# Changing a minibinder against a bacterial HEPN domain-containing protein

The target is a HEPN domain-containing protein from bacteria.

Target sequence: MKNETTQWLAHATENLASATLLLKHKLFNSCLQNVQQCIEKSLKAAMIEHSLKLLKTHSIAELKQLLANKQIVTTLSDDECDFIDSIYLPSRYPLGNVLPHFVPDEEICINALSLAERTINEIKSQL

Starting binder sequence: MIEEVRRVIRNIQETREAMRNGAPVKSYMLKDKDGNDVIDAADMEESDLRMFERLARKRLRELLQ

Predicted complex (target, then binder):
């Protein structure tokens, strides 16, 4: 495993640990932001390990597709990718009139944490 | 809601097209849930507009079911 790949995975692991702690303290928005960062960094780590050029994007759906085009597959569904992307956009831009609207809660965070754990573990097992 | 989503998608497509072609980018104010202007699409990164368009199209499909 490349040194740069290890560094991306270390940061992703720290994001997962942060999300877990934030959920325990009921800081749901921050939990979700760390989940998105964990997944994004895990997918970018896979791109680095396979010598793919890092695209300037924060979209989980786009990263998944770029990896799939090179036969690097994860179990994230398209709906799961869209869910994580719907966390990212409102965290950067307070847009809400046309996109899916949800109020973060504990159940959403538990499910999101499960996605992050699944994704980083899958990536680690393939690298 | 359907017409608002369609209008937003159309304007985002125009903004993205201008960015990709190097043409002058017209201002288009995006709104929060209460209808307040919050950001000009012209000030967003094209990759974020691309993500927004994709999610808005998903929303439109759900509304049309």

Every structure here, and every gain, loss or tie, is a computational estimate rather than a measurement.

## Step 1: R54Q

Problem: Is R54Q predicted to be deleterious to binding?

Solution: Yes, severely, so the starting design remains the incumbent, our best so far. Arg54, on the binder's second helix, forms salt bridges with target Asp82 and Asp85. Neutral glutamine makes neither and only grazes target Glu62, while binder Lys31 loses a backbone hydrogen bond. The acidic pair probably favors arginine's long, positive side chain.

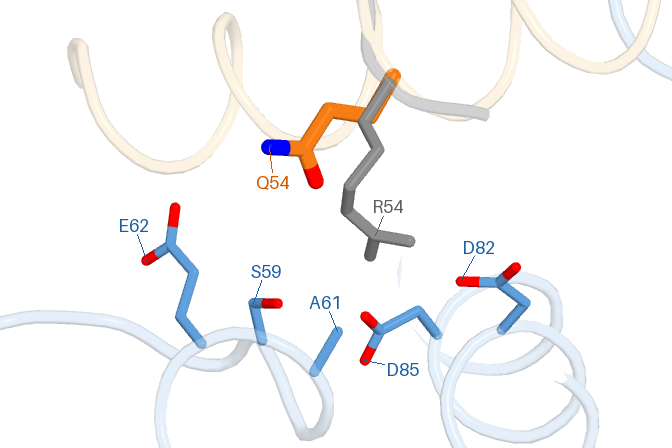
R54Q near target Glu62, Asp82 and Asp85, with the old side chain gray, the new one orange and target residues blue. The close-ups each come from a single predicted structure, whose polar contacts are dashed; the text goes by what most predictions agree on, which may be fewer bonds.

## Step 2: L55V

Problem: Would you expect L55V to destabilise the complex?

Solution: Yes, the predicted destabilisation is large. In the incumbent, Leu55 on helix 2 rests against target Asp82, Asp85 and Ser86. With valine, the binder cannot be placed reliably. Valine's shorter reach or its branching near the backbone, which suits helices poorly, may be responsible.

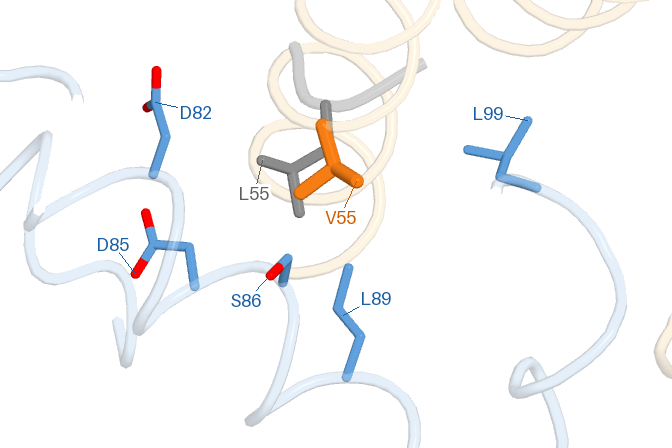
L55V beside target Asp82, Asp85 and Ser86.

## Step 3: M1A and D48R

Problem: Quick sanity check on M1A with D48R: gain, loss, or wash?

Solution: A predicted loss. Asp48 on binder helix 2 hydrogen-bonds to target Tyr88 and Tyr93 and pairs with Arg92. Arginine keeps the hydrogen bonds but puts positive charge beside that target arginine. Repulsion is a plausible cause, since binder Met1 had little contact to lose, though neither change is tested alone.

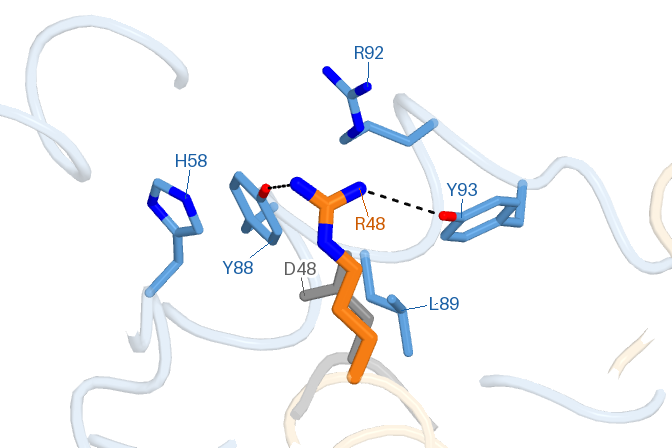
D48R among target Tyr88, Arg92 and Tyr93.

## Step 4: K31Q, I39Q and R59N

Problem: Is the binder predicted to bind better with K31Q, I39Q and R59N?

Solution: Yes, and all three enter the incumbent. On helix 2, Arg59 only brushed target Val98, whereas Asn59 hydrogen-bonds to its backbone and lies against target Pro100. On the binder's strands, Gln39 keeps target Tyr93 and adds Leu95, while Gln31 loses the backbone bond to target Gly96. Asparagine's short amide seems suited to the target loop's backbone, but the credit belongs to the trio.

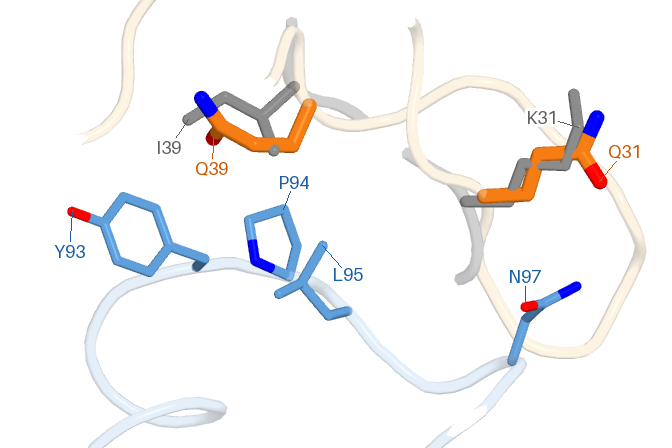
K31Q and I39Q near target Tyr93, Pro94, Leu95 and Asn97.

## Step 5: M1Y, R50L and F52R

Problem: Are M1Y, R50L and F52R deleterious to modelled binding?

Solution: Yes, strongly, and no dependable bound arrangement emerges. Binder Met1 is peripheral, but on helix 2 Arg50 pairs with target Glu62, and Phe52 nestles among target Leu89, Leu95, Val98 and Leu99. Removing a salt bridge and pushing a charge into that oily patch could both hurt.

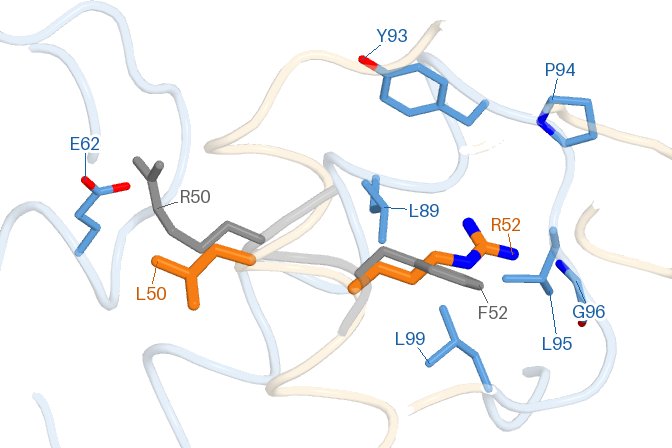
F52R and R50L with target Glu62, Leu89, Leu95 and Leu99.

## Step 6: R54E and N59Q

Problem: Should we expect R54E with N59Q to destabilise the complex?

Solution: Yes, it is predicted to be less stable. The incumbent's Arg54 bonds to target Ser59, Asp82 and Asp85; glutamate, charged like the aspartates, holds no lasting contact. Binder Gln59 still meets target Pro100 but loses the backbone bond to Val98. Contacts also shift elsewhere, without clearly explaining why this charge reversal is less damaging than R54Q was.

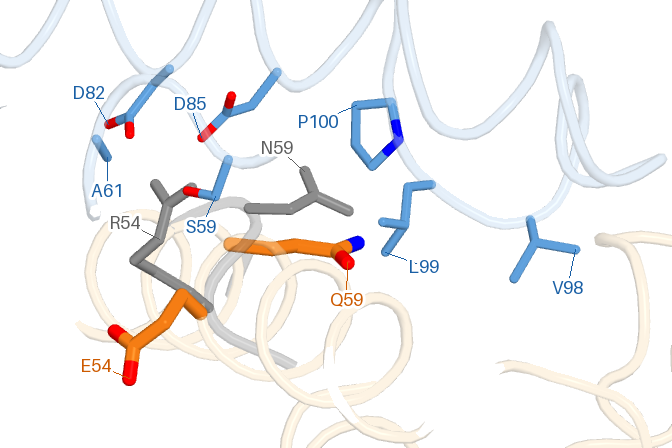
R54E and N59Q with target Asp82, Asp85, Val98 and Pro100.

## Step 7: L30R and R54Y

Problem: L30R with R54Y: gain, loss, or wash?

Solution: A computed loss. Binder Tyr54 hydrogen-bonds to target Asp82 but cannot replace arginine's salt bridges. On strand 1, Arg30 gives up leucine's hydrophobic contact with target Leu95. Either change could account for the decline.

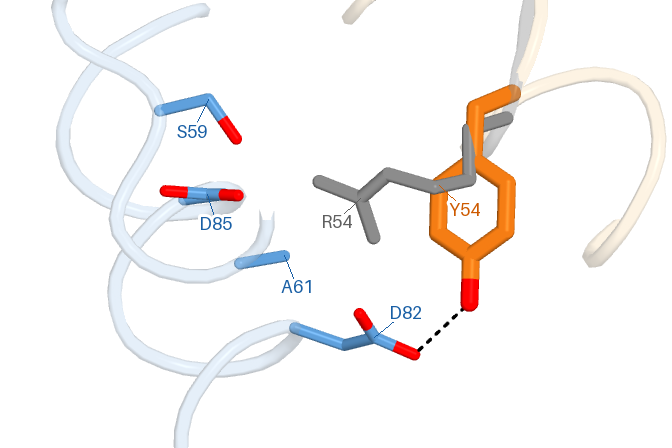
R54Y beside target Ser59, Asp82 and Asp85.

## Step 8: M51Y and N59F

Problem: Does predicted binding improve with M51Y and N59F?

Solution: No, it is far worse, and the binder's placement becomes uncertain. Met51 on helix 2 fits among target His58, Ser59, Asp85, Tyr88 and Leu89, where a rigid ring may be too bulky. Phenylalanine at binder position 59 also lacks asparagine's hydrogen-bonding amide.

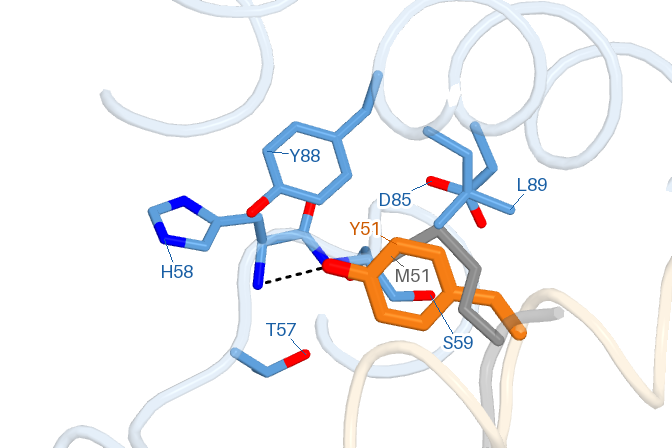
M51Y among target His58, Ser59, Asp85, Tyr88 and Leu89.

## Step 9: E4D and R54F

Problem: Is E4D with R54F deleterious to predicted binding?

Solution: Yes, heavily, leaving no trustworthy structure to inspect. Phenylalanine cannot reproduce binder Arg54's bonds to target Ser59, Asp82 and Asp85. Shortening Glu4 on helix 1 might also cost its hydrogen bond to target Asn97, but step 1 makes the missing arginine the likelier cause.

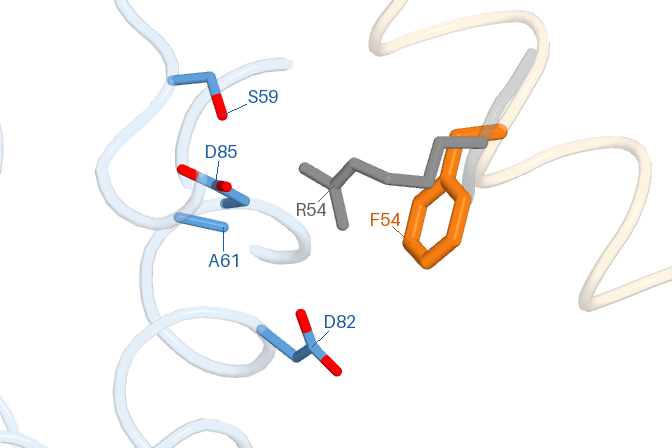
R54F near target Ser59, Asp82 and Asp85.

## Step 10: A56L

Problem: Would you expect A56L to destabilise the complex?

Solution: No, it is predicted to stabilise it, and joins the incumbent. Ala56 on helix 2 scarcely reaches target Val98 and Leu99; leucine presses against both. Neighbouring binder Leu55 also gains contact with target Leu99. Fuller coverage of this hydrophobic patch apparently outweighs the contacts lost by binder Glu4, Val5 and Gln39.

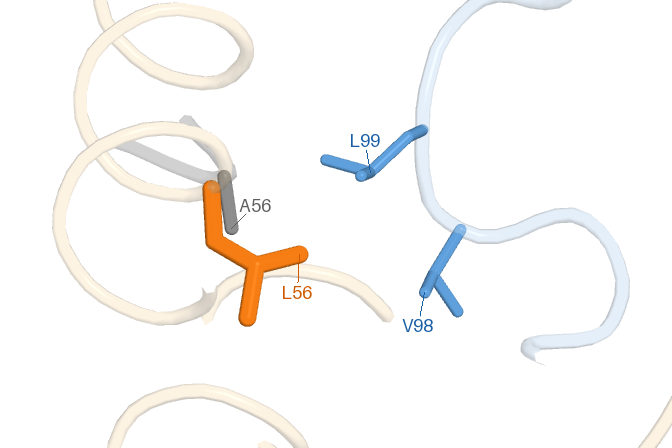
A56L beside target Val98 and Leu99.

## Step 11: E45D and F52L

Problem: Quick check on E45D with F52L: gain, loss, or wash?

Solution: A predicted wash, so the incumbent stays. Binder Leu52 retains target Leu89 and Leu99 but lets go of Leu95 and Val98. In a binder loop, Asp45 trades the salt bridge with target Lys56 for one with Arg92. A smaller hydrophobic residue seems tolerable at 52, at least in this pairing.

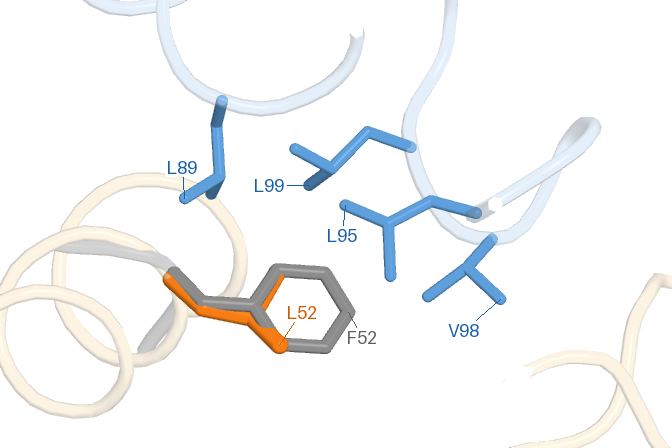
F52L among target Leu89, Leu95, Val98 and Leu99.

## Step 12: V38Y, R50H and L56F

Problem: Is binding expected to be better with V38Y, R50H and L56F?

Solution: No, much worse. Tyr38 on binder strand 2 spreads from target Pro94 onto Leu95 and Gly96. However, binder His50 loses the salt bridge to target Glu62, and binder Phe56 hardly meets target Val98 and Leu99. Shape may matter more than bulk at 56, although these effects cannot be separated.

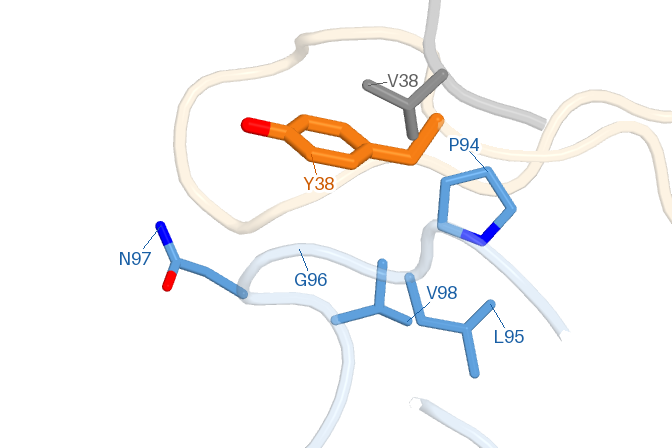
V38Y beside target Pro94, Leu95 and Gly96.

## Step 13: Q39I, R54K and L55I

Problem: Are Q39I, R54K and L55I deleterious to computed binding?

Solution: Yes, markedly. Binder Lys54 pairs with target Asp82 but not Asp85, suggesting that arginine's broad charged tip is needed to span both. Binder Ile55, branched like valine, exchanges target Asp82, Asp85 and Leu99 for Ser86. Binder Ile39 keeps glutamine's partners, target Tyr93 and Pro94, so suspicion falls on the helix changes.

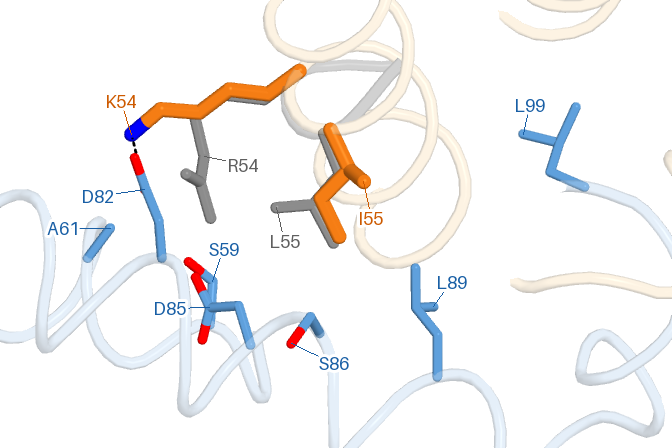
L55I and R54K with target Asp82, Asp85, Ser86 and Leu99.

## Step 14: Q13V and A41L

Problem: Would Q13V with A41L be expected to destabilise the complex?

Solution: No, the modelled complex is more stable, and both pass into the incumbent. Neither binder position, 13 in helix 1 or 41 in a loop, has a persistent target contact before or after. The interface does not explain this gain; an effect on the binder's own fold is only a possibility.

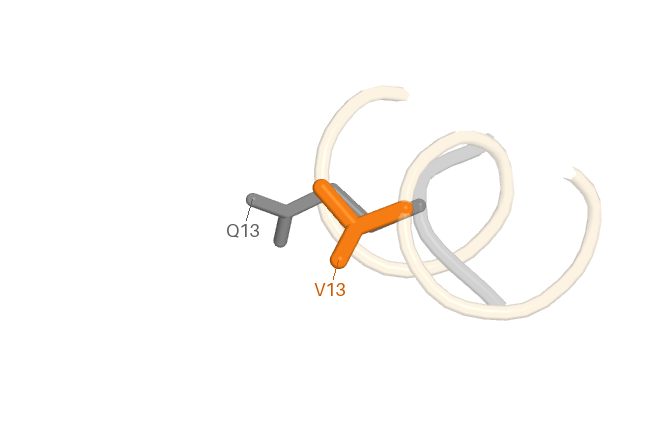
Q13V, with no target residue near enough to be drawn.

## Step 15: E4L, M51R and K58L

Problem: E4L, M51R and K58L together: gain, loss, or wash?

Solution: A large predicted loss. Binder Arg51 gains a salt bridge to target Asp85, but replacing Lys58 on helix 2 removes those to target Asp79 and Asp82. Binder Asp48 also loses its hold on target Tyr88, perhaps disturbed by the new arginine. Binder Leu4 simply keeps the contact with target Val98. A new charge pair need not repay what is lost around it.

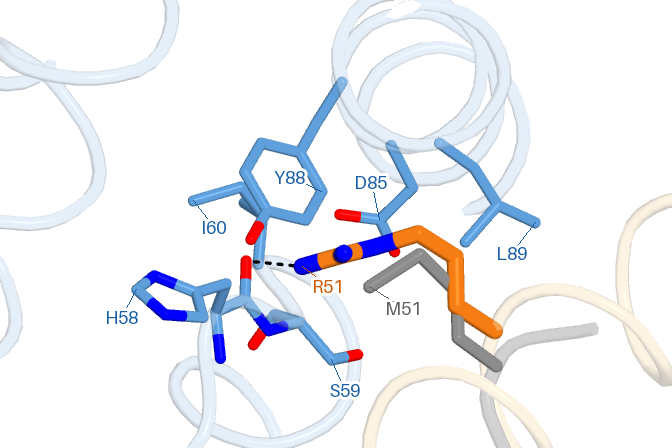
M51R among target His58, Asp85, Tyr88 and Leu89.

## Step 16: E4Y

Problem: Is the binder predicted to bind better with E4Y?

Solution: No, about the same, and the incumbent keeps Glu4. Both side chains lean on target Val98, and nothing else shifts. This helix 1 contact seems to need neither a charge nor a ring.

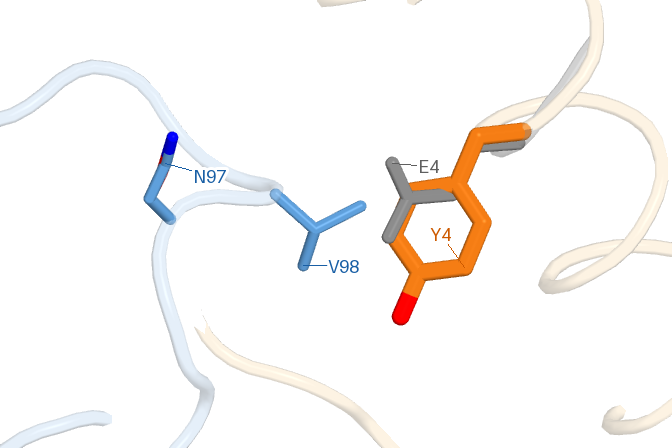
E4Y near target Asn97 and Val98.

## Step 17: L30N and F52Y

Problem: Is L30N with F52Y predicted to harm binding?

Solution: Yes, it is deleterious. Binder Asn30 nearly loses touch with target Leu95. Binder Tyr52 keeps phenylalanine's partners but brings a hydroxyl into their nonpolar surroundings. Both changes add polarity against hydrophobic target residues, which may explain the decline.

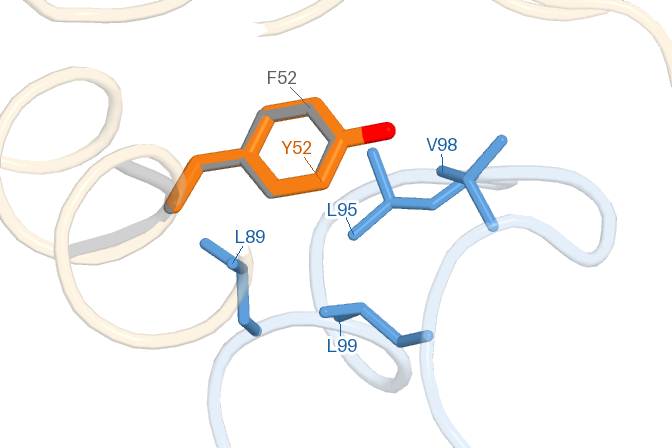
F52Y among target Leu89, Leu95, Val98 and Leu99.

## Step 18: K33R, R54F and K58R

Problem: Would you expect K33R, R54F and K58R to destabilise the complex?

Solution: Yes, computed stability falls sharply. Binder Arg58 preserves the salt bridges to target Asp79 and Asp82, and binder loop position 33 stays marginal. Phe54 merely rests on target Asp82, without arginine's polar bonds, and neighbouring Leu55 loses target Asp82 and Asp85. R54F is the probable cause, though it is not isolated.

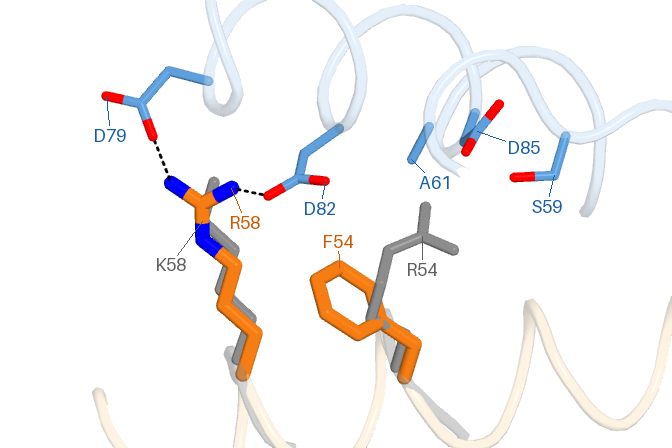
K58R and R54F beside target Asp79, Asp82 and Asp85.

## Step 19: L30A, R54Q and K58A

Problem: Sanity check on L30A, R54Q and K58A: gain, loss, or wash?

Solution: A steep predicted loss. Binder Gln54 and Ala58 only skim target Asp82, forfeiting the salt bridges to the acidic patch, while binder Ala30 no longer reaches target Leu95. New contacts from binder Lys33 and Val38 apparently cannot compensate.

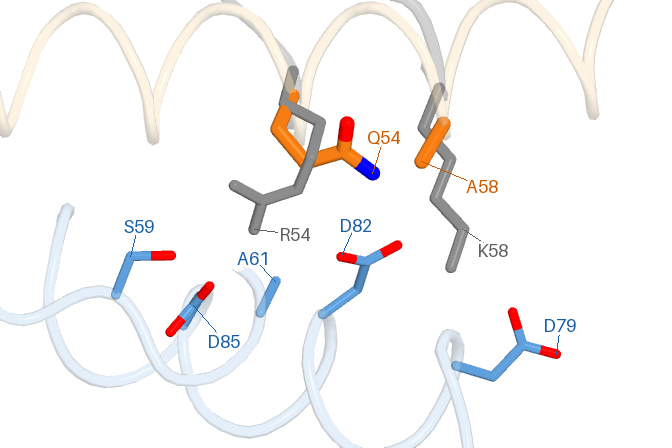
R54Q and K58A near target Asp79, Asp82 and Asp85.

## The resulting design

The best design is the incumbent from step 14. It carries Q13V, K31Q, I39Q, A41L, A56L and R59N, has a confidently modelled interface, and is predicted to bind far better than the start.

Final sequence: MIEEVRRVIRNIVETREAMRNGAPVKSYMLQDKDGNDVQDLADMEESDLRMFERLLRKNLRELLQ

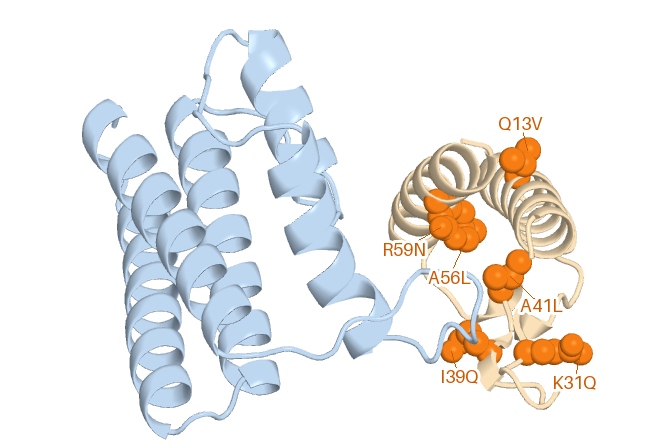
The final complex, with the target pale blue, the binder pale orange and side chains that differ from the start as orange spheres.

## What this target wants

The predictions favor a binder whose second helix serves both an acidic and a hydrophobic patch. Against target Asp79, Asp82 and Asp85, they favor arginine specifically at binder position 54 and a positive side chain at 58. Binder Arg50 complements target Glu62, and binder Asp48 engages target Tyr88, Arg92 and Tyr93.

For packing, they favor flexible methionine at binder position 51, phenylalanine or possibly leucine at 52, and leucines at 55 and 56, together covering target Leu89, Leu95, Val98 and Leu99. Binder Leu30 and Asn59 add a hydrophobic contact and a hydrogen bond along the target loop, though their support comes only from combined changes. Binder position 4 appears more permissive.

The predictions disfavor replacing binder Arg54, even with lysine, and placing valine or isoleucine at 55. Combined changes also caution against positive charge at 48, tyrosine or arginine at 51, polar groups at 30 and 52, and phenylalanine at 56.